Student: What surface of the target does this binder cover?

Tutor: The target is a putative bacterial GTPase-activating protein, and the binder, a nanobody, covers one face of its first helix along with neighboring strands and loops. Structures and binding effects here are all computed predictions, with no experiments behind them.

Student: These are the sequences, each numbered sequentially, without an antibody scheme.

Target: MPFKSVLLELVGSVPGATGAIIADWEGEAVDQVGPMDDYDLRLVGAHKGIILGNLRAMLDRIGEDDLQEVVISTRDTQTLVVPITADYFLVLTGCRRQLLGKARFALQRCVGILKQEIA

Starting nanobody: QVQLVESGGGLVQAGGSLRLSCAASGFTIDKFLLYWYRQAPGKEREWVAAISTDGDATRYADSVKGRFTISRDNAKNTVYLQMNSLKPEDTAVYYCNVNGRSSSGEVLDYWGQGTQVTVSA

What does Y to F at position 35, in the binder's CDR1, do?

Tutor: This mutant scores above the starting design and becomes the current lead. Y35 hydrogen-bonds to the backbone of target L8 and G12. F35 gives up those bonds but still rests against V11 and G12, so the ring seems to matter more than the hydroxyl. Elsewhere, binder T58 gains a backbone hydrogen bond to target S5, while binder D56 loses its salt bridge to K4.

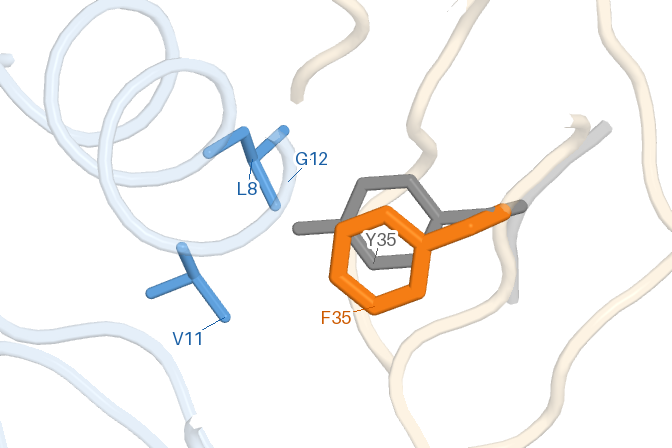
Y to F at position 35, with the old side chain gray, the new one orange, and target L8, V11 and G12 blue. In every panel, a dashed line is a polar contact in that particular model; the discussion ignores those that don't recur across predictions.

Student: What about N to Q at position 99, in CDR3?

Tutor: It scores level with the current lead. N99 hydrogen-bonds to the backbone of target A17, whereas the longer Q99 only grazes V11, G16, A17 and T18. That bond appears dispensable.

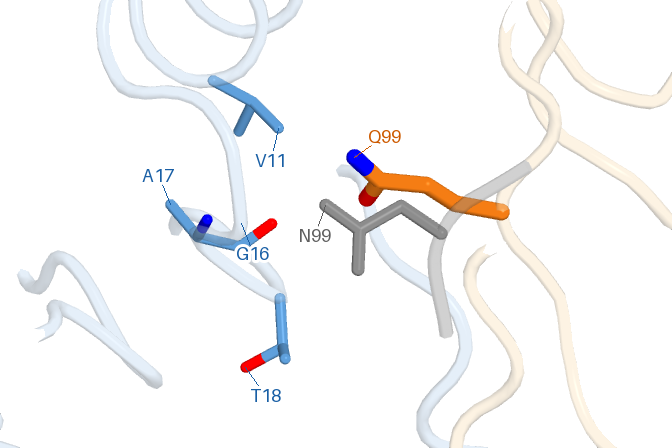
N to Q at position 99, beside target V11, G16, A17 and T18.

Student: And F to L at position 32, in CDR1?

Tutor: The score holds about steady. Neither side chain keeps a lasting contact with the target, which probably explains the indifference.

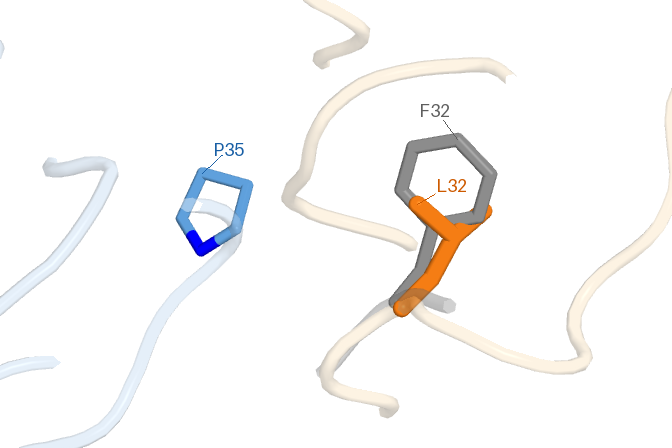
F to L at position 32, with target P35.

Student: Suppose we combine F to W at position 35 with R to Y at position 59, in CDR2.

Tutor: That mutant scores far below the current lead, with no reliable placement on the target. W35 may be too bulky against target V11 and G12. Y59 cannot replace the charge of R59, which forms a salt bridge with target E9, hydrogen-bonds to S5 and touches V6. Either substitution could be responsible.

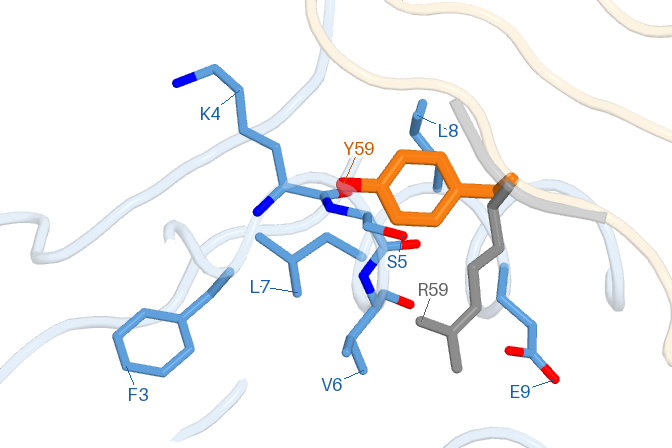
R to Y at position 59, overlaid on the earlier design's pose, with target S5, V6 and E9.

Student: How does R to K at position 59 fare?

Tutor: It comes in below the current lead. K59 keeps the salt bridge to target E9 but loses the S5 hydrogen bond and the V6 contact. Binder T58 also loses its bond to S5, and binder V107 its contact with T18. In this setting, arginine's broader tip seems to offer more than charge.

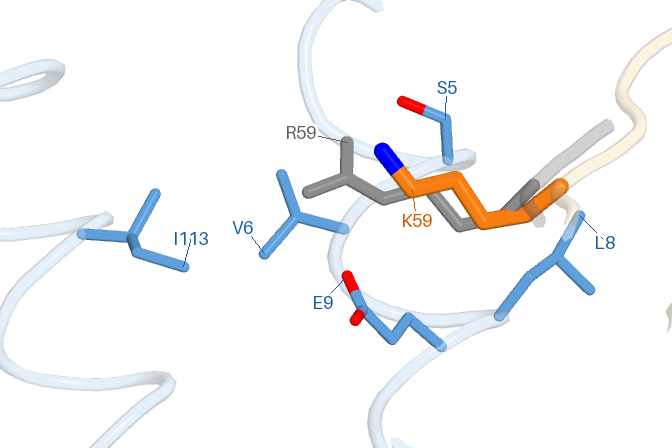
R to K at position 59, near target S5, V6 and E9.

Student: What happens with I to N at position 51, in CDR2?

Tutor: The mutant roughly ties the current lead. Both residues merely brush target L8, so the added polarity probably matters little to the interface.

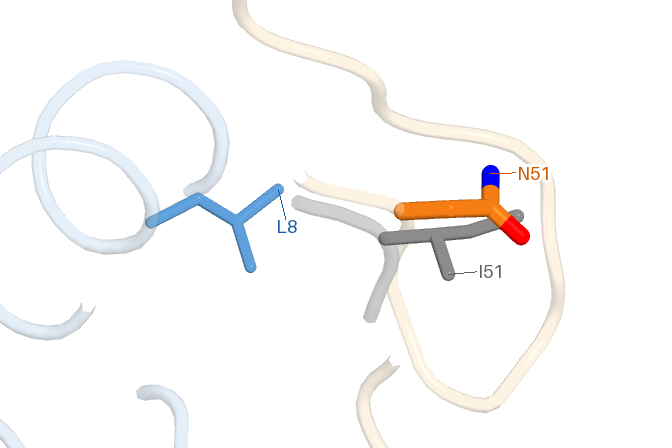
I to N at position 51, with target L8.

Student: And F to Q at position 35?

Tutor: It scores far below the current lead, and the prediction settles on no dependable pose. Glycine has no side chain, so target G12 leaves a flat patch beside V11 that a ring can cover. Flexible, polar glutamine presumably covers it poorly.

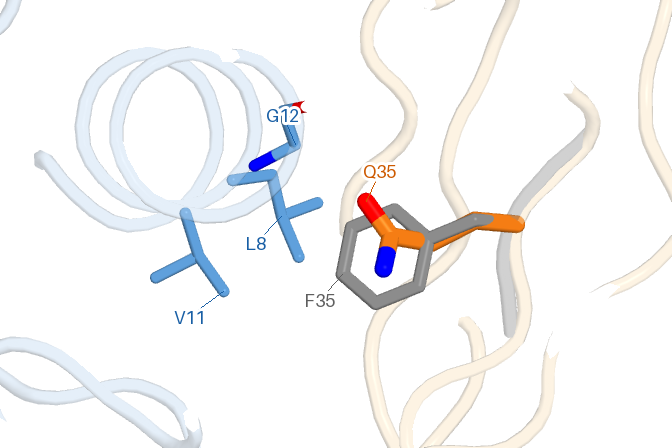
F to Q at position 35, overlaid on the earlier design's pose, with target L8, V11 and G12.

Student: What if F to Q at position 35 comes with D to R at position 56, in CDR2?

Tutor: The pair also lands far below the current lead, without a trustworthy pose. D56 lies against target K4, where arginine might be repelled. But Q35 alone already produces such a drop, so R56 cannot be judged.

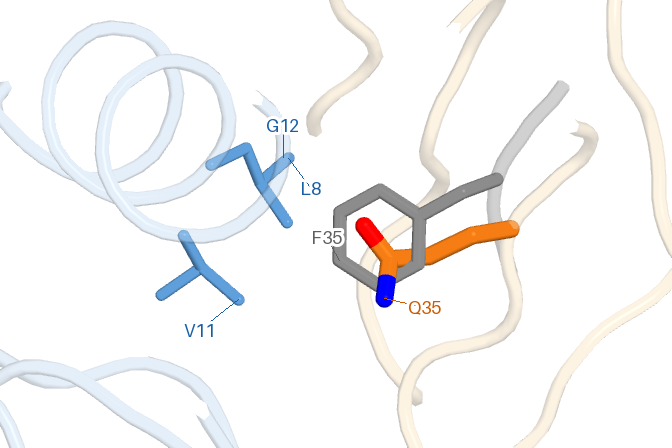
F to Q at position 35, with target L8, V11 and G12.

Student: How about S to V at position 103, in CDR3?

Tutor: There is no real change in score. S103 only skims target D38, and V103 finds no consistent partner, so little seems at stake.

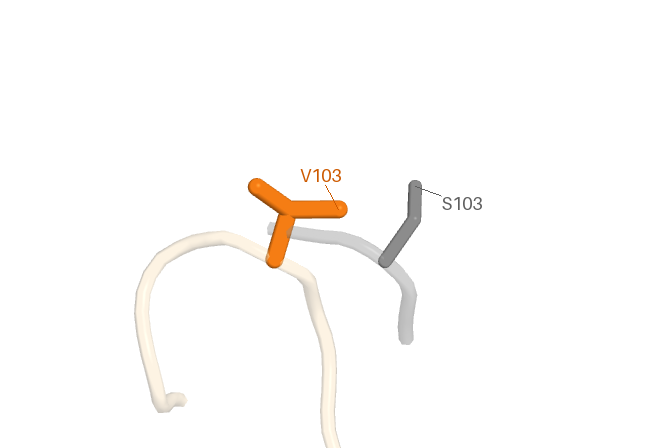
S to V at position 103, with the old binder overlaid on the new pose and no target residue near enough to draw.

Student: And next door, S to I at position 102?

Tutor: This one scores on a par with the current lead. The serine's faint contact with target D38 disappears, and the hydrophobic isoleucine gains nothing stable in return.

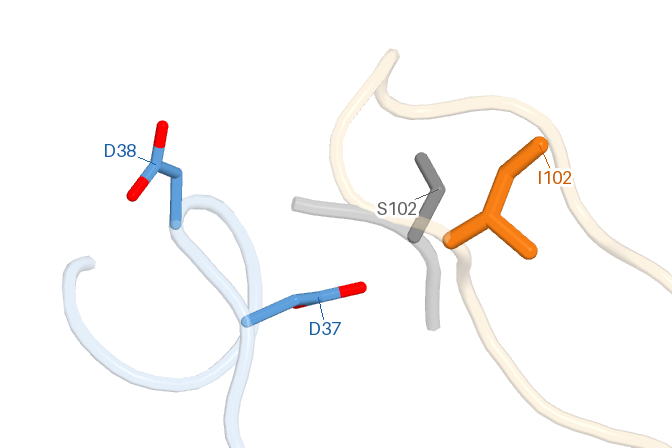
S to I at position 102, with target D37 and D38.

Student: What about L to F at position 33, in CDR1, plus R to L at position 101, in CDR3?

Tutor: Together they score far below the current lead, and the binder's placement becomes uncertain. L33 had lain against target V33 and G34, and R101 against D38. The rigid ring might fit badly, or leucine might suit that acidic neighbor poorly; the pair cannot tell us which.

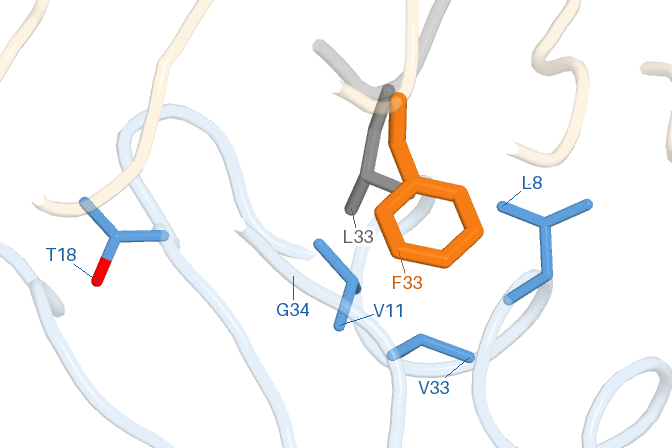
L to F at position 33, with target L8, V33 and G34.

Student: And N to Q at position 99 together with R to S at position 101?

Tutor: This mutant scores above the current lead and replaces it, carrying both substitutions alongside F35. The pose shifts. Q99 trades the bond to target A17 for contact with P35, while S101 leaves D38 and lightly touches P35 and D37. Binder D56 and D62 gain salt bridges to target K4 and R109, and binder A57 meets S5. The binder's F35 loses V11, S52 loses L8, and T58 loses its bond to S5.

Q99 alone made no difference, so the smaller residue at 101 may permit the shift, though serine could need glutamine beside it.

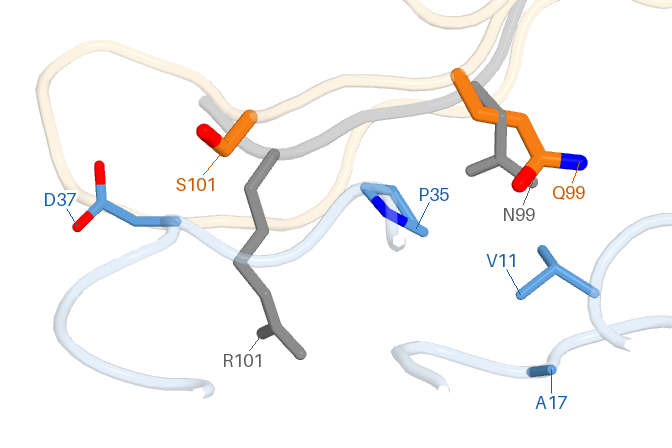
N to Q at position 99 and R to S at position 101, with the old binder overlaid on the new pose, near target A17, P35 and D37.

Student: What does L to Y at position 33 do?

Tutor: It scores above the current lead and takes over. L33 touches target V33, G34 and P35. Y33 keeps the first two and exchanges P35 for L8, plausibly helping by spanning strand and helix. So a ring can fit here, although the earlier F33 came with a different CDR3.

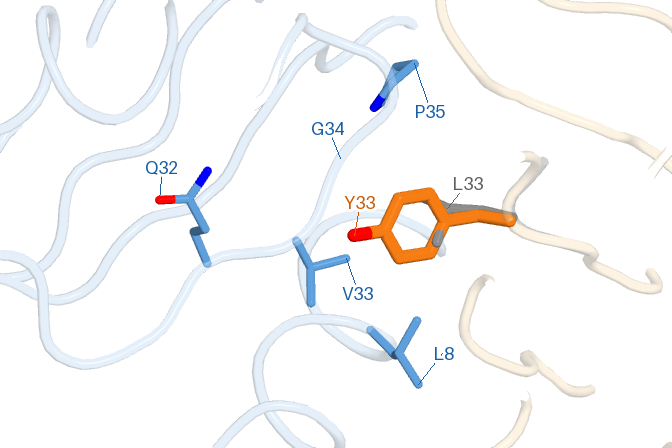
L to Y at position 33, among target L8, V33, G34 and P35.

Student: What about A to L at position 50, in CDR2, with R to Y at position 59?

Tutor: The score falls far below the current lead's, and no convincing pose emerges. A50 sits against target L8, where leucine may be crowded, and Y59 removes the charge facing E9. Both pairs containing Y59 fare badly, which casts suspicion on it without isolating it.

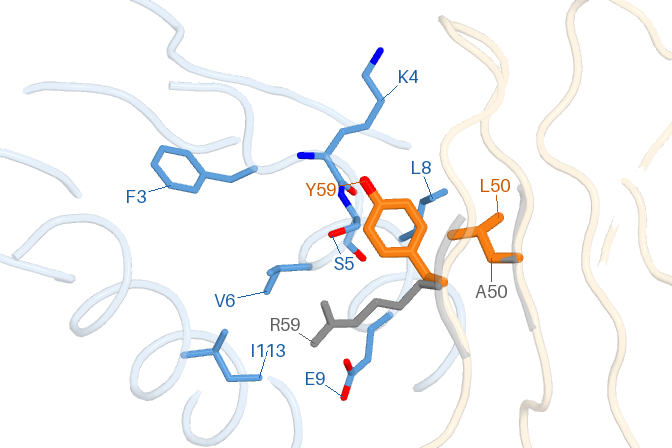
A to L at position 50 and R to Y at position 59, overlaid on the earlier design's pose, with target S5, L8 and E9.

Student: And R to K at position 59 in this background?

Tutor: Here it scores about even with the current lead, which keeps R59. Lysine again holds the salt bridge to target E9 while losing the S5 hydrogen bond and V6 contact. This time nothing is lost elsewhere, perhaps explaining why it is tolerated.

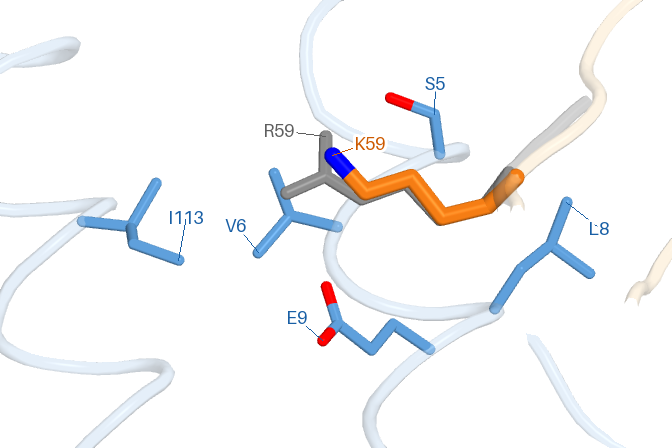
R to K at position 59, beside target S5, V6 and E9.

Student: How does Q to M at position 99 turn out?

Tutor: Below the current lead. Methionine keeps the contact with target P35 and adds V11, and binder S101 settles against P35, but binder D56 loses its salt bridge to K4. That loss may contribute, yet the F35 mutant improved despite the same loss, so the contacts don't fully explain this result.

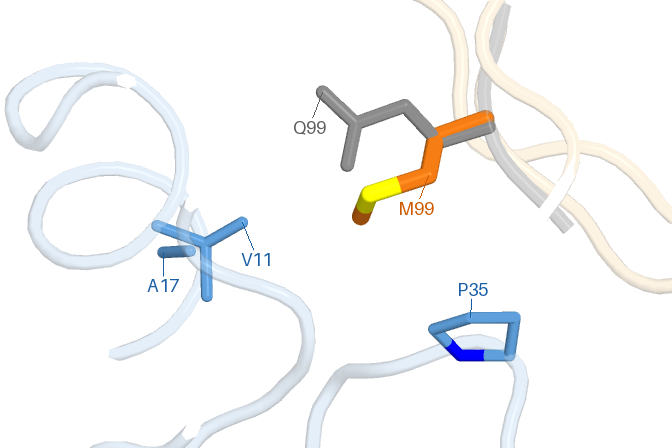
Q to M at position 99, with target V11, A17 and P35.

Student: Which design is best overall?

Tutor: The one carrying Y33, F35, Q99 and S101. It scores far above the starting design, with a confidently predicted interface.

Its sequence: QVQLVESGGGLVQAGGSLRLSCAASGFTIDKFYLFWYRQAPGKEREWVAAISTDGDATRYADSVKGRFTISRDNAKNTVYLQMNSLKPEDTAVYYCNVQGSSSSGEVLDYWGQGTQVTVSA

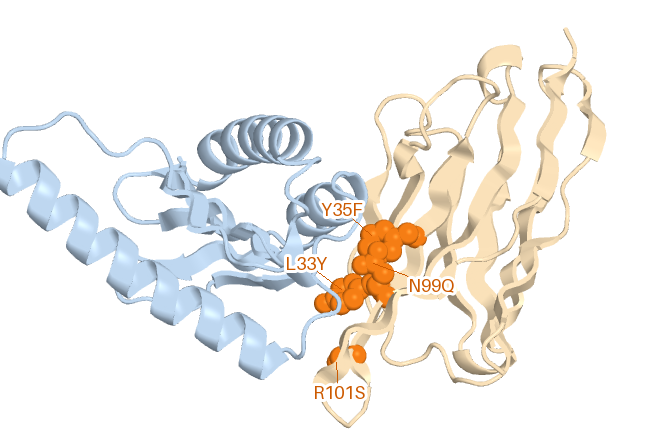
The final complex, with the target pale blue, the binder pale orange, and side chains that differ from the start as orange spheres.

Student: So what does this target want from a binder?

Tutor: The predictions favor aromatic cover for its first helix: F35 over target G12, and Y33 linking target L8 to V33 and G34. Position 59 needs a positive charge facing target E9, with arginine the safer choice. In CDR3, they favor Q99 against target P35, paired with the small S101.

Binder Y37 and W47 also meet G12, and A50 meets L8. Binder E44, D56 and D62 form salt bridges with target K102, K4 and R109, though none is tested by a lone substitution. Positions 32, 51, 102 and 103 appear to offer little.

Avoid glutamine at 35 and methionine at 99. Treat W35, L50, Y59 and the F33 and L101 pair with caution, remembering that they score poorly in combinations and are never assessed alone.